Mutations in a nanobody designed against SdhE

The target was the FAD assembly factor SdhE from Hydrogenovibrio.

Target sequence: MYQLLTPTWQILTEELQRKALANACRRGNAETEVLLKPYVSQLKNEDERILFARLLEQEDQALFEWMMDEMQAPDEFRELIRNIRRHYLQVEGSF

Starting nanobody, numbered sequentially: QVQLQESGGGLVQAGGSLRLTCALSERSSDLVKLGWFRQPPGKEREFVASLYYDNGRTHYTDSVKGRFTISRDNAENTLYLQMNSLKTEDTAVYYCAAKLLDSGSPTEGEIYWGQGTQVTVSS

Co-folded model of the target and the binder:
Amino acid sequence: MYQLLTPTWQILTEELQRKALANACRRGNAETEVLLKPYVSQLKNEDERILFARLLEQEDQALFEWMMDEMQAPDEFRELIRNIRRHYLQVEGSF
Amino acid sequence: QVQLQESGGGLVQAGGSLRLTCALSERSSDLVKLGWFRQPPGKEREFVASLYYDNGRTHYTDSVKGRFTISRDNAENTLYLQMNSLKTEDTAVYYCAAKLLDSGSPTEGEIYWGQGTQVTVSS
Repeated sequence: MYQLLTPTWQILTEELQRKALANACRRGNAETEVLLKPYVSQLKNEDERILFARLLEQEDQALFEWMMDEMQAPDEFRELIRNIRRHYLQVEGSF
Repeated sequence: QVQLQESGGGLVQAGGSLRLTCALSERSSDLVKLGWFRQPPGKEREFVASLYYDNGRTHYTDSVKGRFTISRDNAENTLYLQMNSLKTEDTAVYYCAAKLLDSGSPTEGEIYWGQGTQVTVSS
């Protein structure tokens, strides 16, 4: 759906990279956005932002299915998806 | 499945201190956060303190702030509650809890409980 890792990406500031990532979290379903968007603030370095960008470049239906069941995701994304889910559960809901 | 076992409870005079320990049966990459709850006599179980798995950030209920400290030893797979300046109203069964990722739902967690340890604070 999105193309984030273009030649322009490398000249963006960290702030602009985060804005591009946050915008790309807006997908065709609310469940995906509610999980993904809060995680942007947790990305600490360029490598993490690039991996998150690669996840966001995937098609909407695939991303939706992987967020529901990370075992369906390519190996490279599984730990990231688990961390996204963990972050959501730490800050949302009771205990 | 992770199992939790509390220890360190007992009888202590007001103003005293106790350190509760919670042993987790295994390490889990599914951990979200760890915590302590308590159930005073005749009351519902209530939140005491929590600790985030990822960054160690802590949260305390108001009545224990400044007196209780939650901490964790990653090498020992153990959660602690240091309780200082104890008051009679701290008398309760104390439970440790672990919130884990639920494989069936990305927006819900699963909570595991220990069996509890009695803390009694006498005046």

Nothing was measured experimentally; all structures and effects on binding were computed predictions.

The first mutant changed binder Asp54 to Leu in CDR2 and Lys99 to Phe in CDR3. Asp54 had formed a salt bridge with target Arg86, while Lys99 lay against target Leu89 and Phe95 and hydrogen-bonded to the backbone of Leu89 and Ser94. Predicted binding was greatly reduced. No reliable complex was obtained; losing either charged side chain could have been responsible.

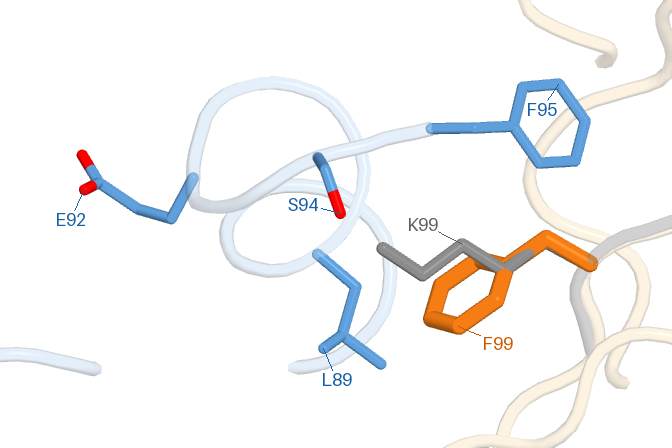
Lys99 to Phe overlaid on the earlier pose, with the old side chain gray, the new one orange, and target Leu89, Glu92, Ser94 and Phe95 blue. Dashes in these pictures mark polar contacts in a single prediction; only those that persist from model to model count as bonds in the text.

Binder Leu101 in CDR3, which rested against target Arg82, Arg85 and Arg86, was changed to Asn. The mutation was computed to be unfavorable. Asn101 touched target Leu89 and made a backbone hydrogen bond to Arg85, but binder Ser29 and Asp30 lost their bonds to Arg82. A small amide probably covered the aliphatic stems of the arginines poorly.

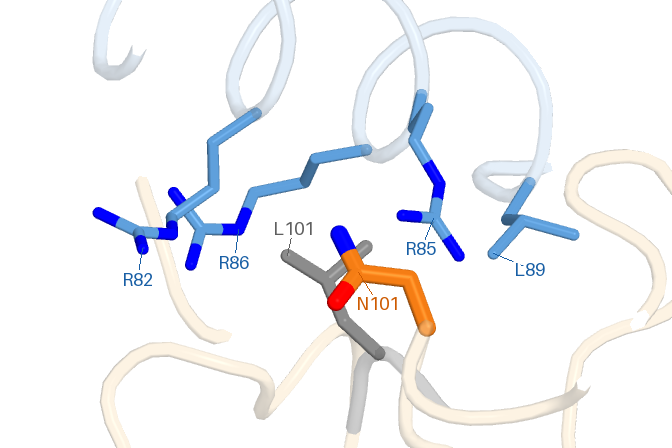
Leu101 to Asn, with target Arg82, Arg85, Arg86 and Leu89.

In CDR1, binder Val32 to Ser replaced a residue that contacted target Arg86, Leu89 and Gln90. Predicted binding was reduced. Serine kept only the Leu89 contact, suggesting that this helix face needed the branched, nonpolar surface of valine.

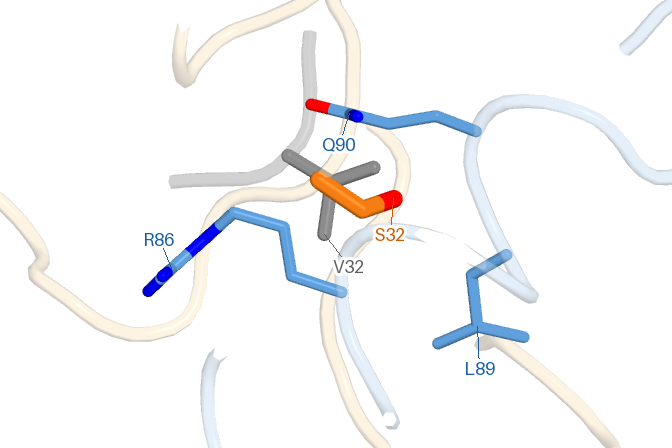
Val32 to Ser, with target Arg86, Leu89 and Gln90.

Binder Tyr53 to Trp enlarged a CDR2 ring that lay against target Arg86. This was predicted to be tolerated, and the starting design remained the running best. Tryptophan met the same arginine, apparently gaining nothing from its extra area.

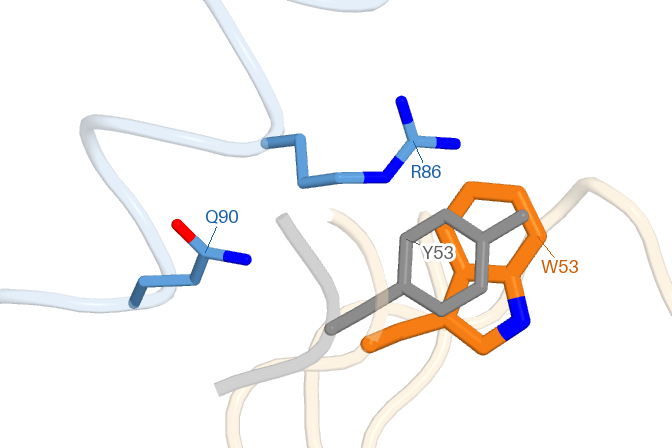
Tyr53 to Trp, with target Arg86 and Gln90.

The next mutant combined binder Tyr52 to Phe with Tyr53 to Ala. Tyr52 had touched target Gln90 and hydrogen-bonded to its backbone, while Tyr53 covered target Arg86. Predicted binding was essentially unchanged, and neither mutation was kept. Phe52 retained the contact without the bond, and the Ala53 backbone bonded to Gln90. Both the hydroxyl at 52 and the ring at 53 seemed dispensable here.

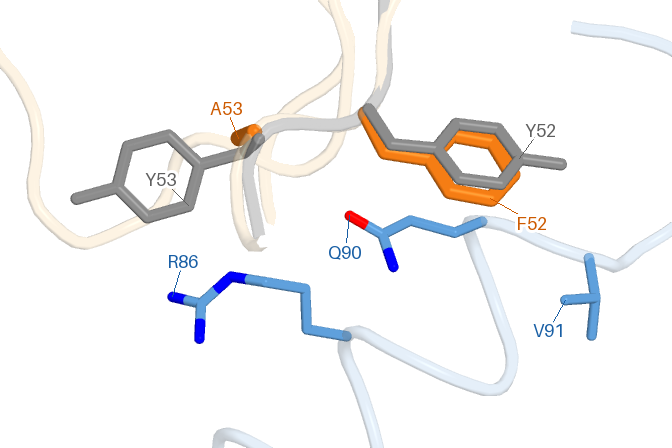
Tyr52 to Phe and Tyr53 to Ala, with target Arg86, Gln90 and Val91.

Binder Asp102 in CDR3, whose backbone hydrogen-bonded to target Arg85, was changed to Gln. Predicted binding improved, and this mutant became the running best. The Arg85 bond persisted, and binder Gly104 gained a backbone-to-backbone hydrogen bond with target Met68. The longer, neutral side chain may have helped indirectly by letting the loop settle differently.

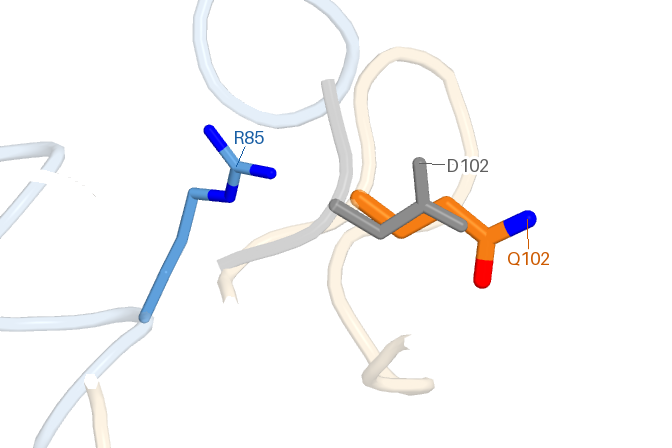
Asp102 to Gln, with target Arg85.

Binder Gly109 to Asn added a side chain where CDR3 had only grazed target Leu89. It was predicted to be damaging. Asn109 contacted Leu89 and the backbone of binder Ser105 bonded to target Arg85, but the bond between binder Gly104 and target Met68 disappeared. The added bulk may have displaced the loop.

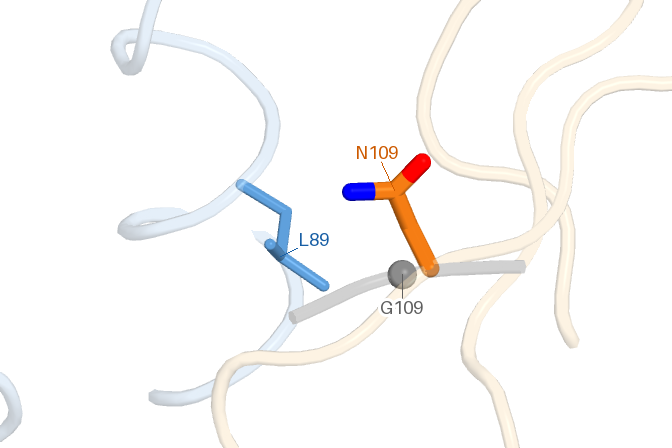
Gly109 to Asn, with target Leu89.

Binder Asp30 to Ser in CDR1 was paired with Leu101 to Ile. Asp30 had formed a salt bridge with target Arg82, and Leu101 now lay against target Arg85 and Arg86. The pair was computed to be favorable and joined Gln102 in the running best. Ser30 made little contact, whereas Ile101 spanned target Arg82, Arg85, Arg86 and Leu89, and binder Lys99 gained a bond to the backbone of target Glu92. Broader nonpolar packing may have outweighed the lost salt bridge, although neither mutation was tested alone.

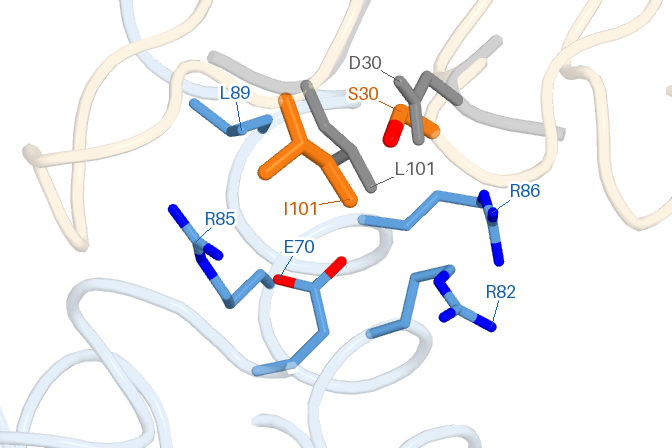
Leu101 to Ile and Asp30 to Ser, with target Glu70, Arg82, Arg85, Arg86 and Leu89.

Binder Lys33 to Tyr in CDR1 and Ala97 to Trp in CDR3 altered residues flanking target Phe95. Lys33 had also hydrogen-bonded to the target backbone at Gln90 and Phe95. The combination was predicted to be severely damaging. The binder could not be placed with confidence, perhaps because the rings crowded Phe95 or because the lysine's bonds were removed.

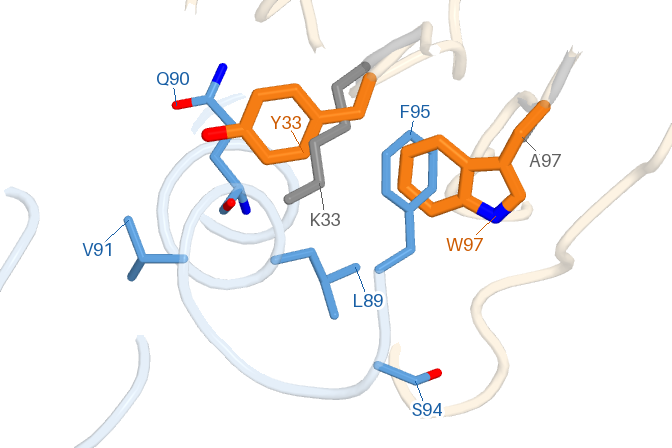
Lys33 to Tyr and Ala97 to Trp overlaid on the earlier pose, with target Leu89, Gln90, Val91, Ser94 and Phe95.

Another mutant carried binder Tyr52 to Arg and Gly104 to Thr. The tyrosine had touched target Gln90, and the glycine had bonded to the backbone of target Met68. Predicted binding was sharply reduced. Arg52 still met Gln90, but Thr104 lost the Met68 bond, and binder Asp54 lost contacts with target Arg86 and Gln90. A branched residue may have distorted CDR3, or the added positive charge may have suited this arginine-rich surface poorly.

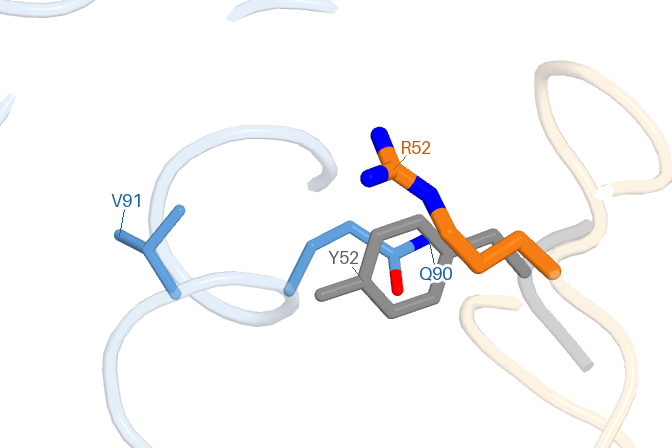
Tyr52 to Arg, with target Gln90 and Val91.

Binder Val32, still nestled among target Arg86, Leu89 and Gln90, was next changed to Ala. This was computed to be highly unfavorable. Alanine made a backbone hydrogen bond to Gln90 but gave up the packing. As with serine, the likely cost was lost nonpolar bulk.

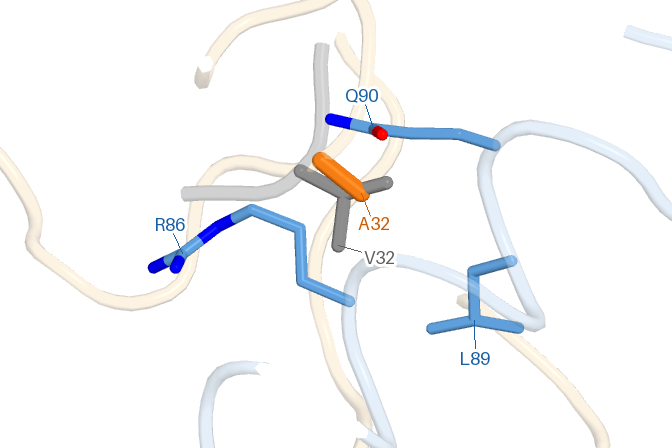
Val32 to Ala, with target Arg86, Leu89 and Gln90.

Binder Leu31 to Arg in CDR1 and Ser105 to Thr in CDR3 changed residues whose backbones bonded to target Arg86 and Arg85, respectively. Together they greatly reduced predicted binding. No dependable structure emerged, so charge repulsion at 31 and crowding at 105 remained conjectures.

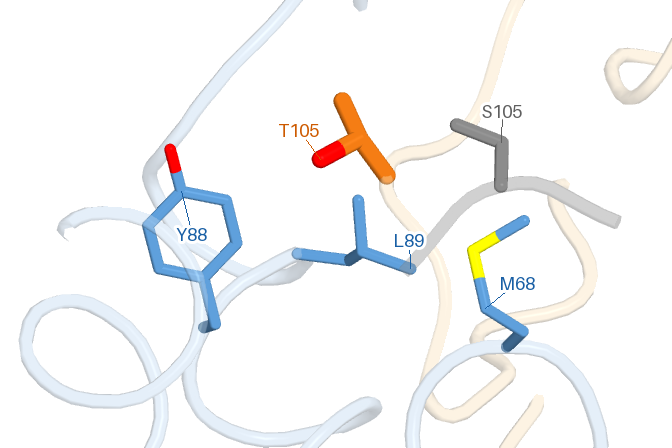
Ser105 to Thr overlaid on the earlier pose, with target Met68, Tyr88 and Leu89.

Binder Tyr53 to Trp was then combined with Ser105 to Asp, at positions contacting target Arg86 and Arg85, respectively. The pair was predicted to be damaging. Trp53 stayed against Arg86, while Asp105 lost the backbone bond to Arg85 and only brushed target Met68. Because Trp53 alone had been tolerated in the starting design, the aspartate was the likelier cause.

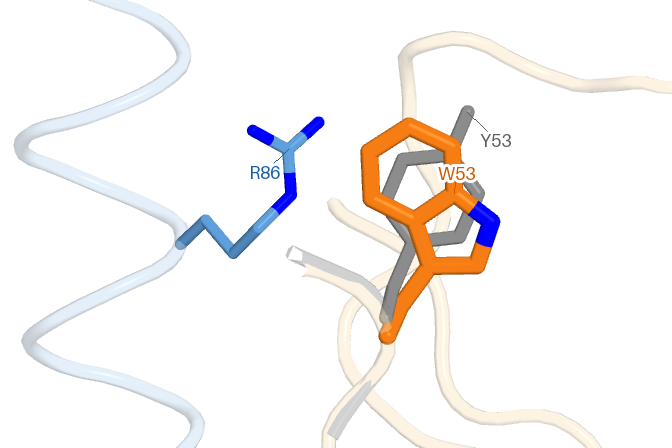
Tyr53 to Trp, with target Arg86.

Binder Leu34 to Ile, at a CDR1 position in marginal contact with target Phe95, accompanied Ser105 to Gly, at the position bonded to target Arg85. Predicted binding was much reduced. Ile34 remained peripheral, and Gly105 lost the Arg85 bond. Glycine may have loosened the loop, though an effect of Ile34 on the nanobody's own packing could not be excluded.

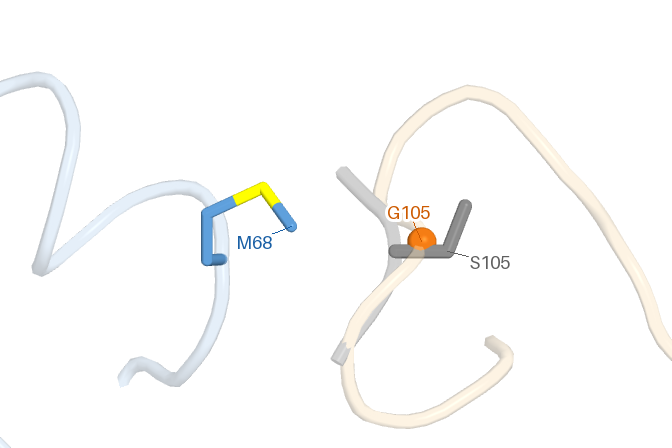
Ser105 to Gly, with target Met68.

Binder Gly104 to Arg and Gly109 to Ala replaced the glycines that bonded to target Met68 and skimmed target Leu89, respectively. This mutant was computed to be strongly unfavorable. Arg104 formed a salt bridge with target Asp69 and Ala109 contacted Leu89, but the backbone bonds from binder positions 104 and 105 to target Met68 and Arg85 were lost. As with the earlier substitutions of these glycines, loop shape appeared to matter more than an added side chain.

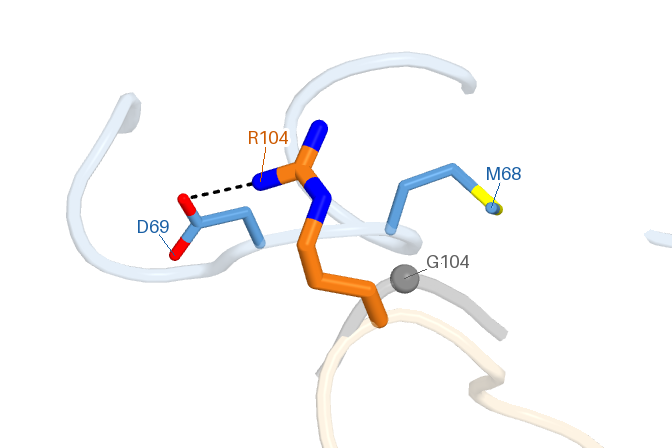
Gly104 to Arg, with target Met68 and Asp69.

Binder Tyr52 to Phe and Tyr53 to Arg altered the rings lying against target Gln90 and Arg86. The result was a large reduction in predicted binding. Both contacts persisted, but Arg53 put a positive charge beside Arg86, and binder Asp54 traded its Gln90 hydrogen bond for a salt bridge with Arg86. Since Phe52 had been tolerated alongside Ala53 in an earlier background, repulsion at 53 was the more plausible explanation.

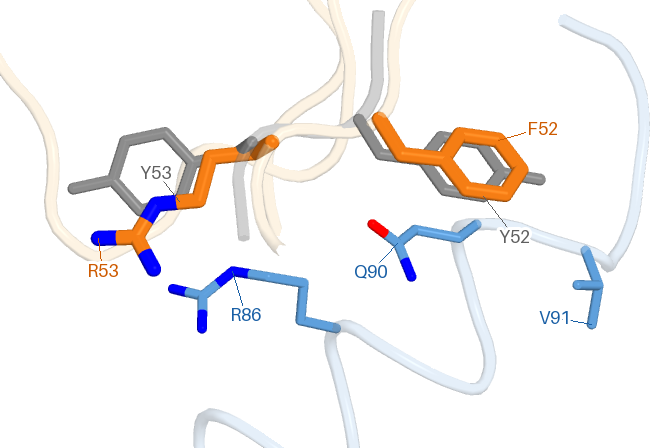
Tyr53 to Arg and Tyr52 to Phe, with target Arg86, Gln90 and Val91.

Binder Ser29 to Phe in CDR1 was tested with Ile111 to Arg in CDR3. Ser29 had touched target Arg82 and made a backbone bond to Arg86, while Ile111 lay against target Ser94 and Phe95. The mutations were predicted to be very damaging. Phe29 kept the serine's contacts, and Arg111 touched Phe95 and bonded to its backbone, while binder Lys33 and Ser105 lost bonds to target Phe95 and Arg85. These shifts did not readily explain so large an effect.

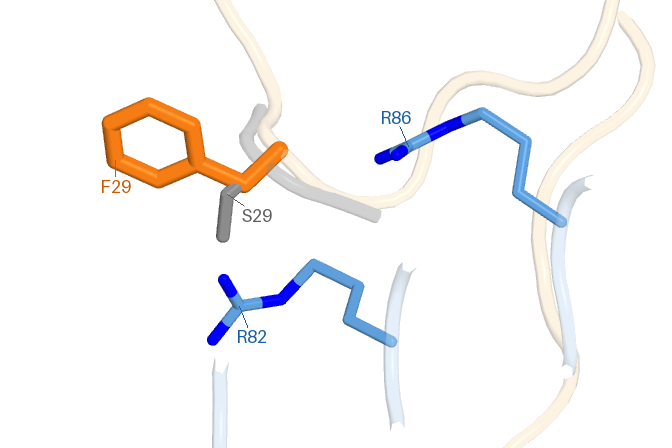
Ser29 to Phe, with target Arg82 and Arg86.

Binder Asp54 to Glu was combined with Ser103 to Thr in CDR3. Asp54 had touched target Arg86 and hydrogen-bonded to Gln90, whereas Ser103 made only glancing contact with target Met68, Asp69 and Arg85. The pair was predicted to be advantageous and was kept. Glu54 lay against and hydrogen-bonded to target His87 and Gln90, Thr103 contacted Asp69, and binder Tyr52 regained its bond to the Gln90 backbone. The longer reach of glutamate, the extra methyl of threonine, or both may have contributed.

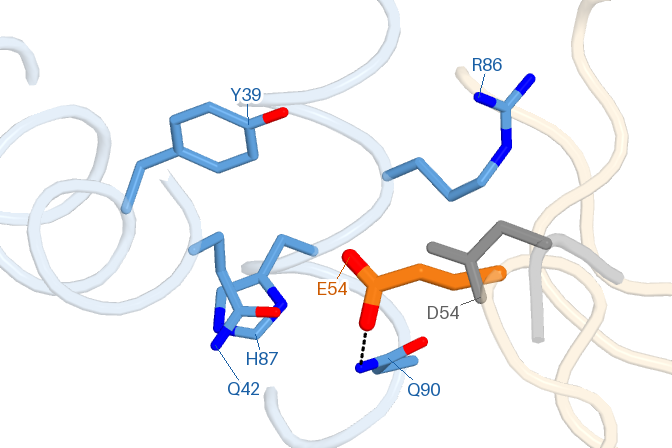
Asp54 to Glu, with target Tyr39, Gln42, Arg86, His87 and Gln90.

That mutant was the best design overall, with predicted binding greatly improved over the start. It carried Asp30 to Ser, Asp54 to Glu, Leu101 to Ile, Asp102 to Gln and Ser103 to Thr.

Final sequence: QVQLQESGGGLVQAGGSLRLTCALSERSSSLVKLGWFRQPPGKEREFVASLYYENGRTHYTDSVKGRFTISRDNAENTLYLQMNSLKTEDTAVYYCAAKLIQTGSPTEGEIYWGQGTQVTVSS

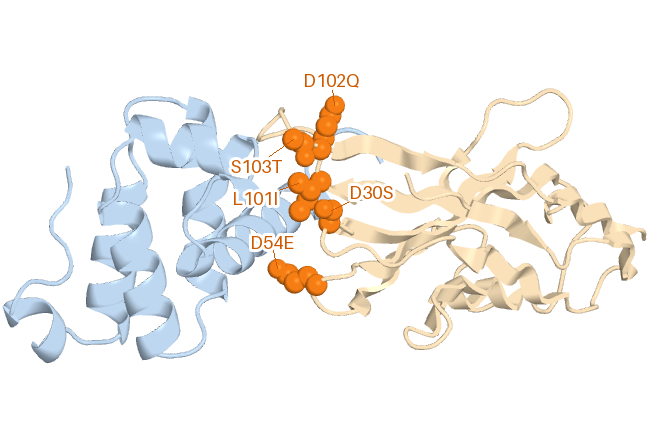
The final complex, with the target pale blue, the binder pale orange and side chains that differ from the start as orange spheres.

The predictions favored a binder that covered the target helix from Arg82 to Gln90 with branched nonpolar side chains, namely Val32 and Ile101. Target Phe95 was surrounded by binder Lys33, Phe37, Ala97, Lys99 and Ile111, with the lysines also bonding to nearby target backbone. In CDR3, the predictions favored neutral Gln102 and retention of Gly104, Ser105 and Gly109, a combination that allowed backbone bonds to target Met68 and Arg85. Binder Glu54, reaching target His87 and Gln90, was favored together with Thr103, as was Ser30 together with Ile101, while position 53 accepted tryptophan or, alongside Phe52, alanine.

The predictions argued against smaller residues at binder position 32 and against asparagine at 101 or 109. Less directly, since the evidence came from paired mutations, they also disfavored new aromatic bulk around target Phe95, added positive charge near target Arg86, and substitutions at binder positions 104 and 105, even one that created a salt bridge.